Nanobody edits against a bacterial four-helix bundle protein

The starting design is a 118-residue nanobody (VHH), modelled with all three CDR loops against two helical stretches and the adjoining loops of its target, a bacterial four-helix bundle protein. All structures and changes in binding are computed predictions, unconfirmed by measurement.

Target sequence: MLKSYKDLEVYKISYKTALSLHQMTLEFPKHEQYELGSQMRRAATSIPLNIVEGFGRRSSSTDFKNFLRIALGSCNEVMVLLEMIKDLGYLENKVFQELNETYDHLARQIYRLLESWK

Starting design: EVQLVESGGGLVQAGGSLRLSCAASGFNVDYFVMGWYRQAPGKQRVVVASIFINGSTYYPDSVKGRFTISRDNAKNTVYLQMNSLKPEDTAVYYCAKEPFVRGAPKHWGQGTQVTVSS

The predicted pose of the binder on its target:
Amino acid sequence: MLKSYKDLEVYKISYKTALSLHQMTLEFPKHEQYELGSQMRRAATSIPLNIVEGFGRRSSSTDFKNFLRIALGSCNEVMVLLEMIKDLGYLENKVFQELNETYDHLARQIYRLLESWK
Amino acid sequence: EVQLVESGGGLVQAGGSLRLSCAASGFNVDYFVMGWYRQAPGKQRVVVASIFINGSTYYPDSVKGRFTISRDNAKNTVYLQMNSLKPEDTAVYYCAKEPFVRGAPKHWGQGTQVTVSS
Repeated sequence: MLKSYKDLEVYKISYKTALSLHQMTLEFPKHEQYELGSQMRRAATSIPLNIVEGFGRRSSSTDFKNFLRIALGSCNEVMVLLEMIKDLGYLENKVFQELNETYDHLARQIYRLLESWK
Repeated sequence: EVQLVESGGGLVQAGGSLRLSCAASGFNVDYFVMGWYRQAPGKQRVVVASIFINGSTYYPDSVKGRFTISRDNAKNTVYLQMNSLKPEDTAVYYCAKEPFVRGAPKHWGQGTQVTVSS
């Protein structure tokens, strides 16, 4: 069924949202672009990269699942960082809610893939 | 360089429909919140539609059910379908790339005039 990592919904979502977060961090105050913004970019990018690396090793269920767990952890890191930048007053509440829901949904999808992989 | 070019405005009878287009260049509409605003004579610009990164939409009560925002990522274009138009919808309509952070949009199109006659 799956011919490429690009067929995975978790990859598509994580890739698109990583690029959106990259753009968002450029709007932060300059010091935060290099501090919380840098951390957010790293965490967001880690998700699709770990999905891709795990997919390439998917003949080993253990390997694929381990990379999916790393991606899942990075989703949680992004959600904490989103909450921090909201609490610091940078984000409108509707923007925060949309992004937080997106990463929560992504985390649930990664978890389902992890649990269903034989 | 960010550019937004609105088109599709004109004179229409009350109860009629118009479809506005916003061709974007210099950025990908898929990665940002995009909005339509309108400005009636002597009034401030107000939002009439927003489309979020995940595809969800927002409309104020004054246009909900009559206006529909959408985007075509392949054409890098945002649309506003306006149905059941009323004379009070007469305004210049602007497309905008919404900031993620608190604040007003910095990038606007030139606007397109919509005039609804009774």

Numbering is sequential along each chain and follows no antibody scheme. CDR1 lies against target K16, L19, S20 and Q23, while CDR2 reaches target K16, K94 and E98. CDR3 covers the target's helical face from S20 to E27, neighbouring F28 and the G89–E92 loop. Binder framework residue R71 sits near the like charge of target K16. Every edit is made in the binder, on the running best.

Mutant 1. Y31S shortens a CDR1 tyrosine that rests against target K16 and L19 and makes a backbone hydrogen bond to S20. For this variant, we would expect binding to be far weaker than the starting design's. The model cannot place the mutant reliably, so its contacts are unknown; serine is probably too small to replace the ring's packing. The edit is dropped.

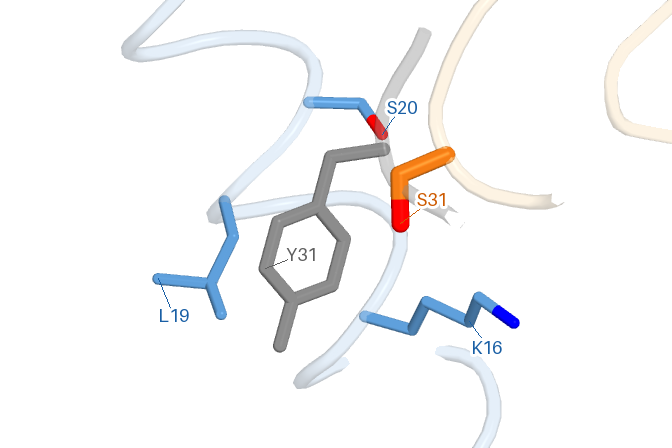
Y31S with target K16, L19 and S20; in the close-ups, the old side chain is gray, the new one orange and the target's residues blue. Throughout, dashed lines are the polar contacts of just the one model drawn; the description keeps to bonds found in a majority of the models.

Mutant 2. Y58D/R102K changes a CDR2 tyrosine that grazes target K94, and a CDR3 arginine that contacts target E92 and hydrogen-bonds to the G89, Y90 and L91 backbone. Under these edits, predicted affinity rises. D58 forms a salt bridge with target K94. K102 loses the bonds to target G89 and L91, keeps the one to Y90 and lies against L91 and E92, while binder F100 gains a main-chain bond with target E92. The new charge pair is a plausible cause, but neither edit is tested alone. Both are carried forward.

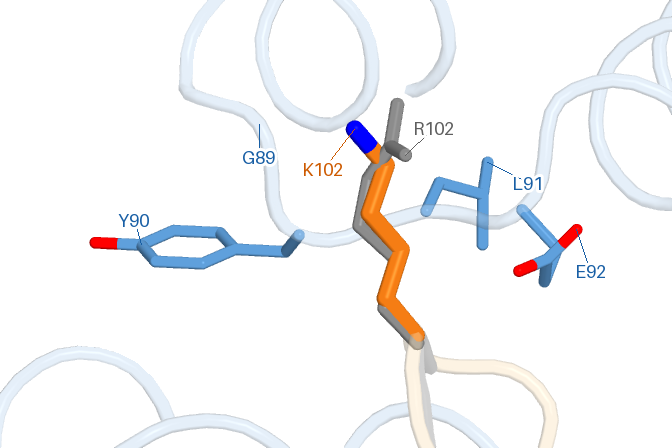
R102K with target G89, Y90, L91 and E92.

Mutant 3. F32H replaces a CDR1 phenylalanine lying against target Q23. Modelled target engagement is comparable to that of the running best. Histidine keeps the contact, suggesting that a more polar ring serves equally well beside glutamine. F32 stays.

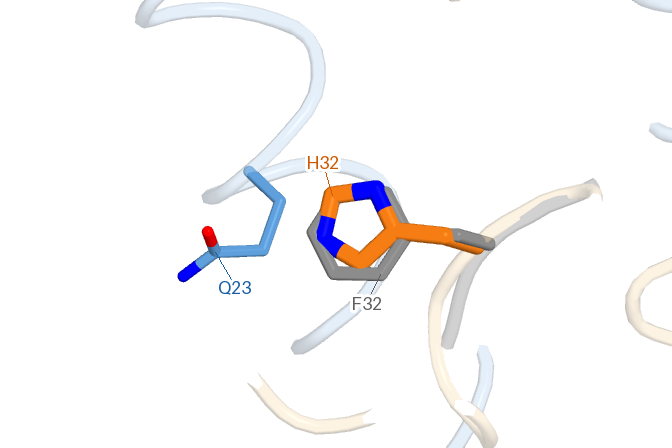
F32H with target Q23.

Mutant 4. Y31H/F52W alters the tyrosine at target K16, L19 and S20, and a CDR2 phenylalanine against target K94 and E98. With both in place, the binder is predicted to bind far worse. H31 loses contact with target K16, while W52 adds target V95. Backbone bonds from binder I53 to target K16 and from binder F100 to target E92 disappear. Lost tyrosine packing may be responsible, though the bulkier tryptophan could contribute. Neither edit is kept.

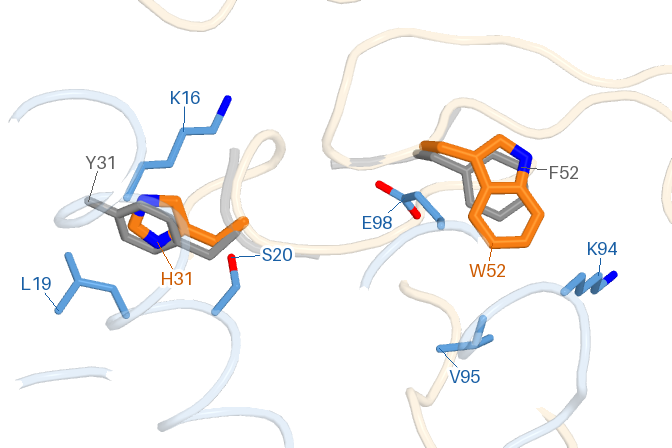
Y31H/F52W with target K16, L19, S20, K94, V95 and E98.

Mutant 5. V101I enlarges a CDR3 valine that touches target E27 and Y90 and has a backbone bond to E27. Computed binding shows no clear shift. Isoleucine preserves these contacts and reaches target F28, so the extra methyl group seems to fit without adding much. V101 stays.

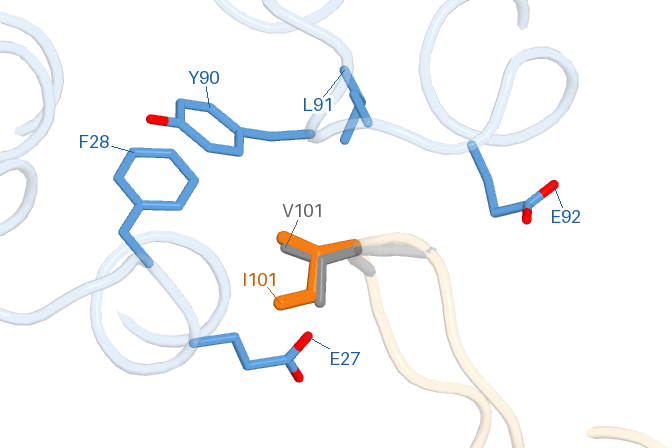
V101I with target E27, F28, Y90, L91 and E92.

Mutant 6. D30E/Y31N lengthens the aspartate salt-bridged to target K16 and replaces the tyrosine covering target K16 and L19. We would expect binding far weaker than the running best's. No dependable binding geometry emerges. Loss of the tyrosine is the likely cause, by analogy with Y31S, although the effect of D30E cannot be separated. Both are discarded.

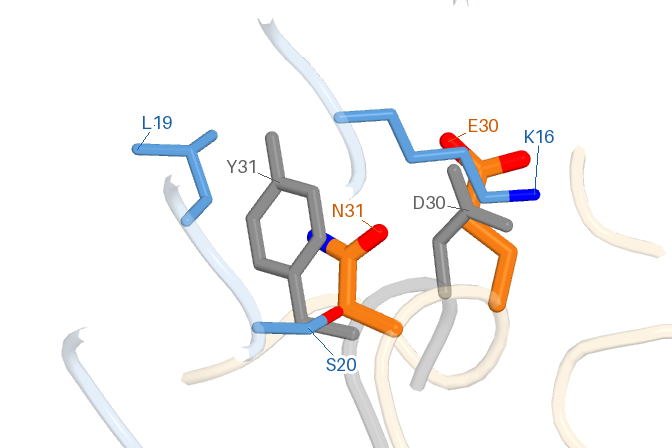
D30E/Y31N with target K16, L19 and S20.

Mutant 7. N54A trims a CDR2 asparagine that meets target E98 through packing and a backbone bond. Under this edit, predicted affinity hardly moves. Alanine retains both interactions, binder G55 and S56 add backbone bonds to target E98, and binder F52 reaches target V95. The amide appears dispensable, but the running best is unchanged.

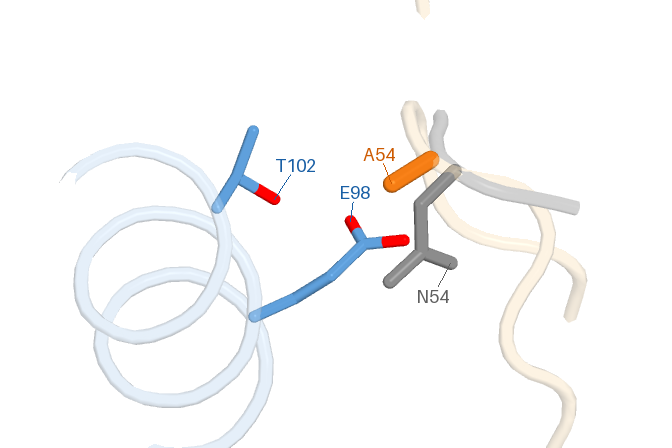
N54A with target E98 and T102.

Mutant 8. K102H replaces the lysine that lies against target L91 and E92 and pairs with the Y90 backbone. Modelled engagement is similar to the running best's. Histidine keeps those contacts, adds packing with target Y90, and hydrogen-bonds to target E92 and the G89 and L91 backbone. These bonds may only repay the cost of displacing water. K102 stays.

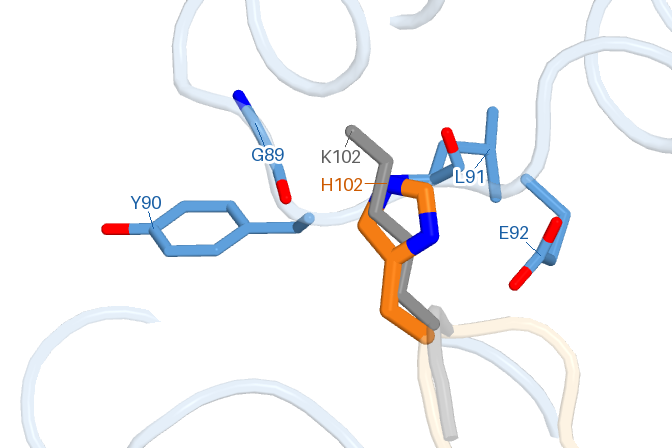
K102H with target G89, Y90, L91 and E92.

Mutant 9. F32N/K102R removes the ring beside target Q23 and restores arginine where lysine meets target Y90, L91 and E92. With this pair, the binder is expected to bind worse. N32 only brushes target Q23, R102 bonds to the target's G89 backbone but leaves L91, and binder K97 gains a salt bridge with target E27. Since histidine is tolerated at 32, losing the ring may matter, but so may the reversion. Neither is kept.

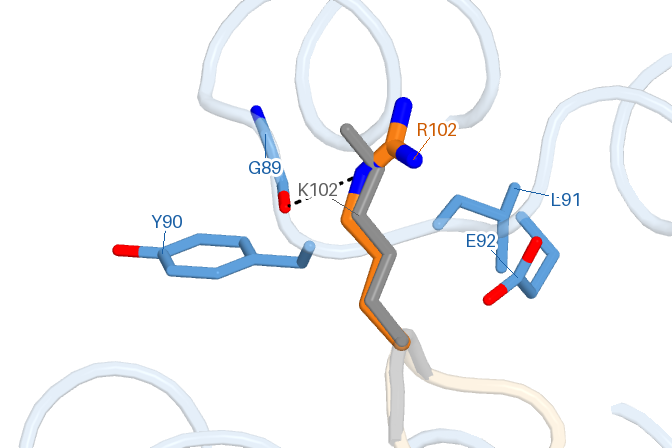
K102R with target G89, Y90, L91 and E92.

Mutant 10. N54Y/P99Y replaces the asparagine at target E98 and a CDR3 proline in marginal contact with target E27 and V95. Computed binding falls steeply. Y54 shifts to target K16, T17 and T102, and Y99 rests on target E27. Binder I53 loses its bond to target E98, and binder F100 its contacts with target Q23 and E92. Added bulk or lost proline rigidity may displace the loops, but neither edit is isolated. Both are dropped.

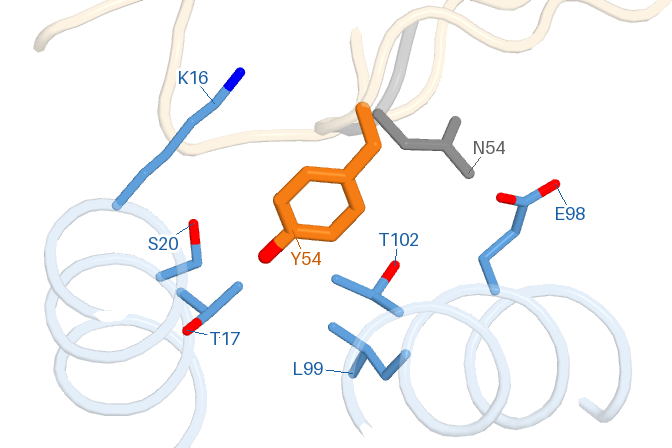
N54Y with target K16, T17, S20, E98, L99 and T102.

Mutant 11. N54E puts an acid in place of the same asparagine beside target E98. We would expect binding on par with the running best's. E54 moves to target T102, perhaps repelled by E98. Binder I53 and F100 lose their backbone bonds to target E98 and E92, respectively, while binder S56 bonds to target E98 and binder K102 touches target G89. The changes may offset one another, and N54 stays.

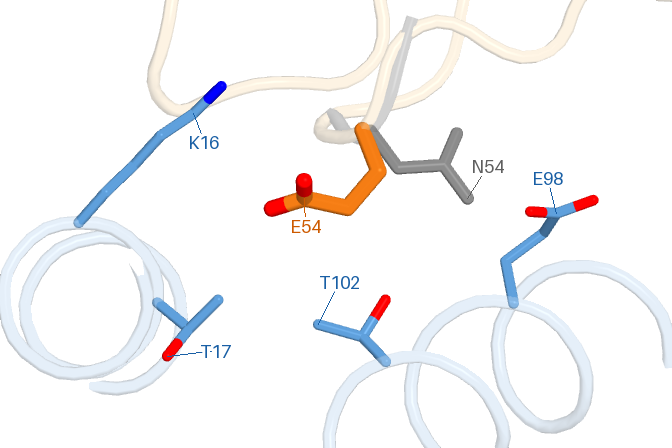
N54E with target K16, T17, E98 and T102.

Mutant 12. G103L adds a side chain to a CDR3 glycine that skims target E92. Under this edit, predicted affinity declines. Leucine finds no lasting target contact, so the cost may lie in loop shape, as glycine permits backbone angles that leucine disfavors. G103 stays.

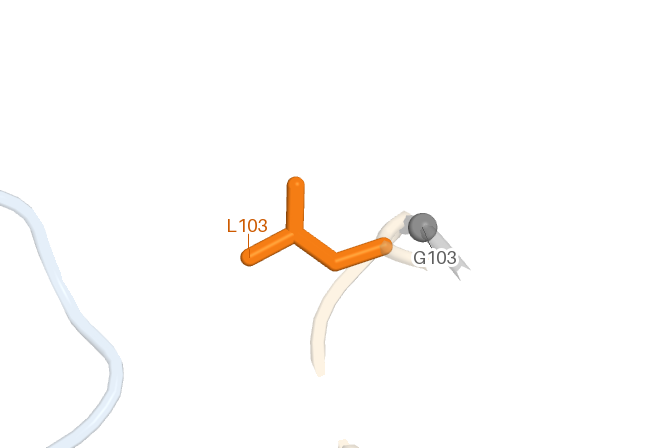
G103L, with no target residue near enough to be drawn.

Mutant 13. F52Y adds a hydroxyl to the ring against target K94 and E98. Modelled engagement is about level with the running best's. Tyrosine keeps both contacts, although binder I53 loses its backbone bond to target E98. The shared ring probably supplies the useful packing. F52 stays.

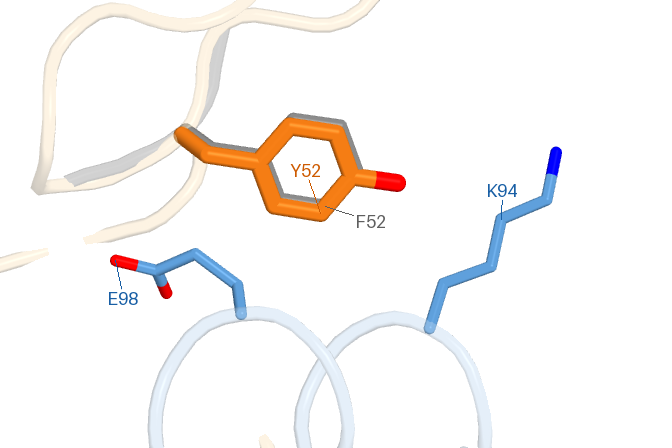
F52Y with target K94 and E98.

Mutant 14. F100N replaces the CDR3 phenylalanine that sits among target Q23, M24, E27 and V95, with backbone bonds to E27 and E92. With asparagine there, the binder is predicted to bind far worse. The model settles on no trustworthy complex. A small polar amide presumably cannot fill the ring's place between the two helices. The edit is discarded.

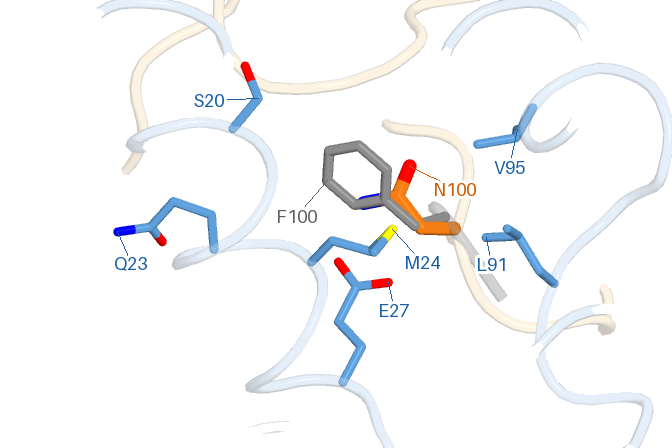
F100N with target S20, Q23, M24, E27, L91 and V95.

Mutant 15. D30N neutralizes the aspartate that contacts target K16 and forms a salt bridge with it. Computed binding moves upward. Asparagine keeps the packing and exchanges the salt bridge for a hydrogen bond. The contacts alone do not explain the gain, though a neutral amide may cost less to remove from water. This mutant becomes the running best.

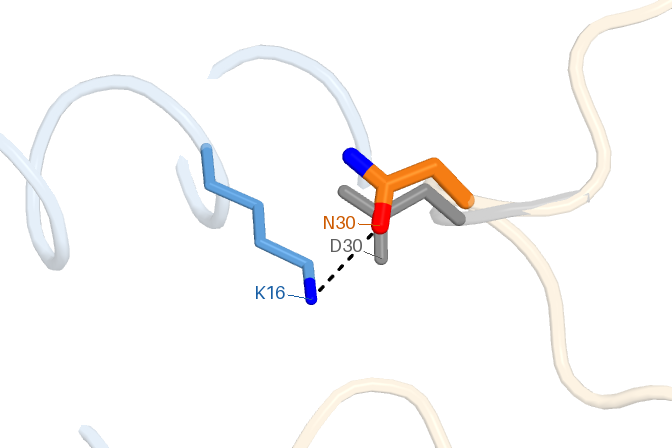
D30N with target K16.

Mutant 16. I53T/V101I changes a CDR2 isoleucine that touches target S20 and has backbone bonds to K16 and E98, along with the valine now against target E27, F28 and Y90. We would expect binding much like the running best's. T53 leaves target S20, keeps the K16 bond and bonds to E98 through its side chain; I101 matches valine's contacts. Binder F52 and D58 gain packing with target V95 and K94, respectively, while binder F100 loses its bond to target E92. These exchanges appear to balance, and neither edit is kept.

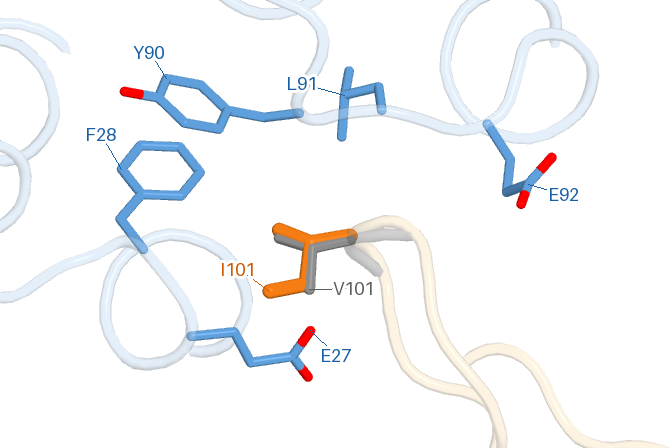
V101I with target E27, F28, Y90, L91 and E92.

The best design overall is mutant 15, which carries D30N/Y58D/R102K. It is predicted to bind better than the starting design, with moderate confidence in its modelled interface.

Final design: EVQLVESGGGLVQAGGSLRLSCAASGFNVNYFVMGWYRQAPGKQRVVVASIFINGSTDYPDSVKGRFTISRDNAKNTVYLQMNSLKPEDTAVYYCAKEPFVKGAPKHWGQGTQVTVSS

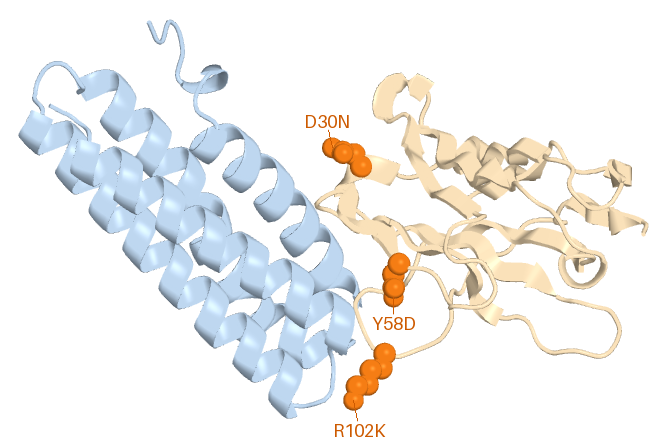
The final complex, with the target pale blue, the binder pale orange and the side chains changed by D30N/Y58D/R102K as orange spheres.

The predictions favor a binder with two aromatic anchors: Y31 over target K16 and L19, and F100 among target Q23, M24, E27 and V95. Around them, they favor a neutral amide at binder position 30 beside target K16 and, as a pair, an acid at 58 facing target K94 with lysine at 102 along the target's G89–E92 loop. The binder tolerates histidine at 32 or 102, tyrosine at 52, alanine or glutamate at 54 and isoleucine at 101, with no predicted gain even where contacts are added. The predictions argue against small polar residues at either anchor, leucine in place of G103, and the combinations Y31H/F52W, F32N/K102R and N54Y/P99Y.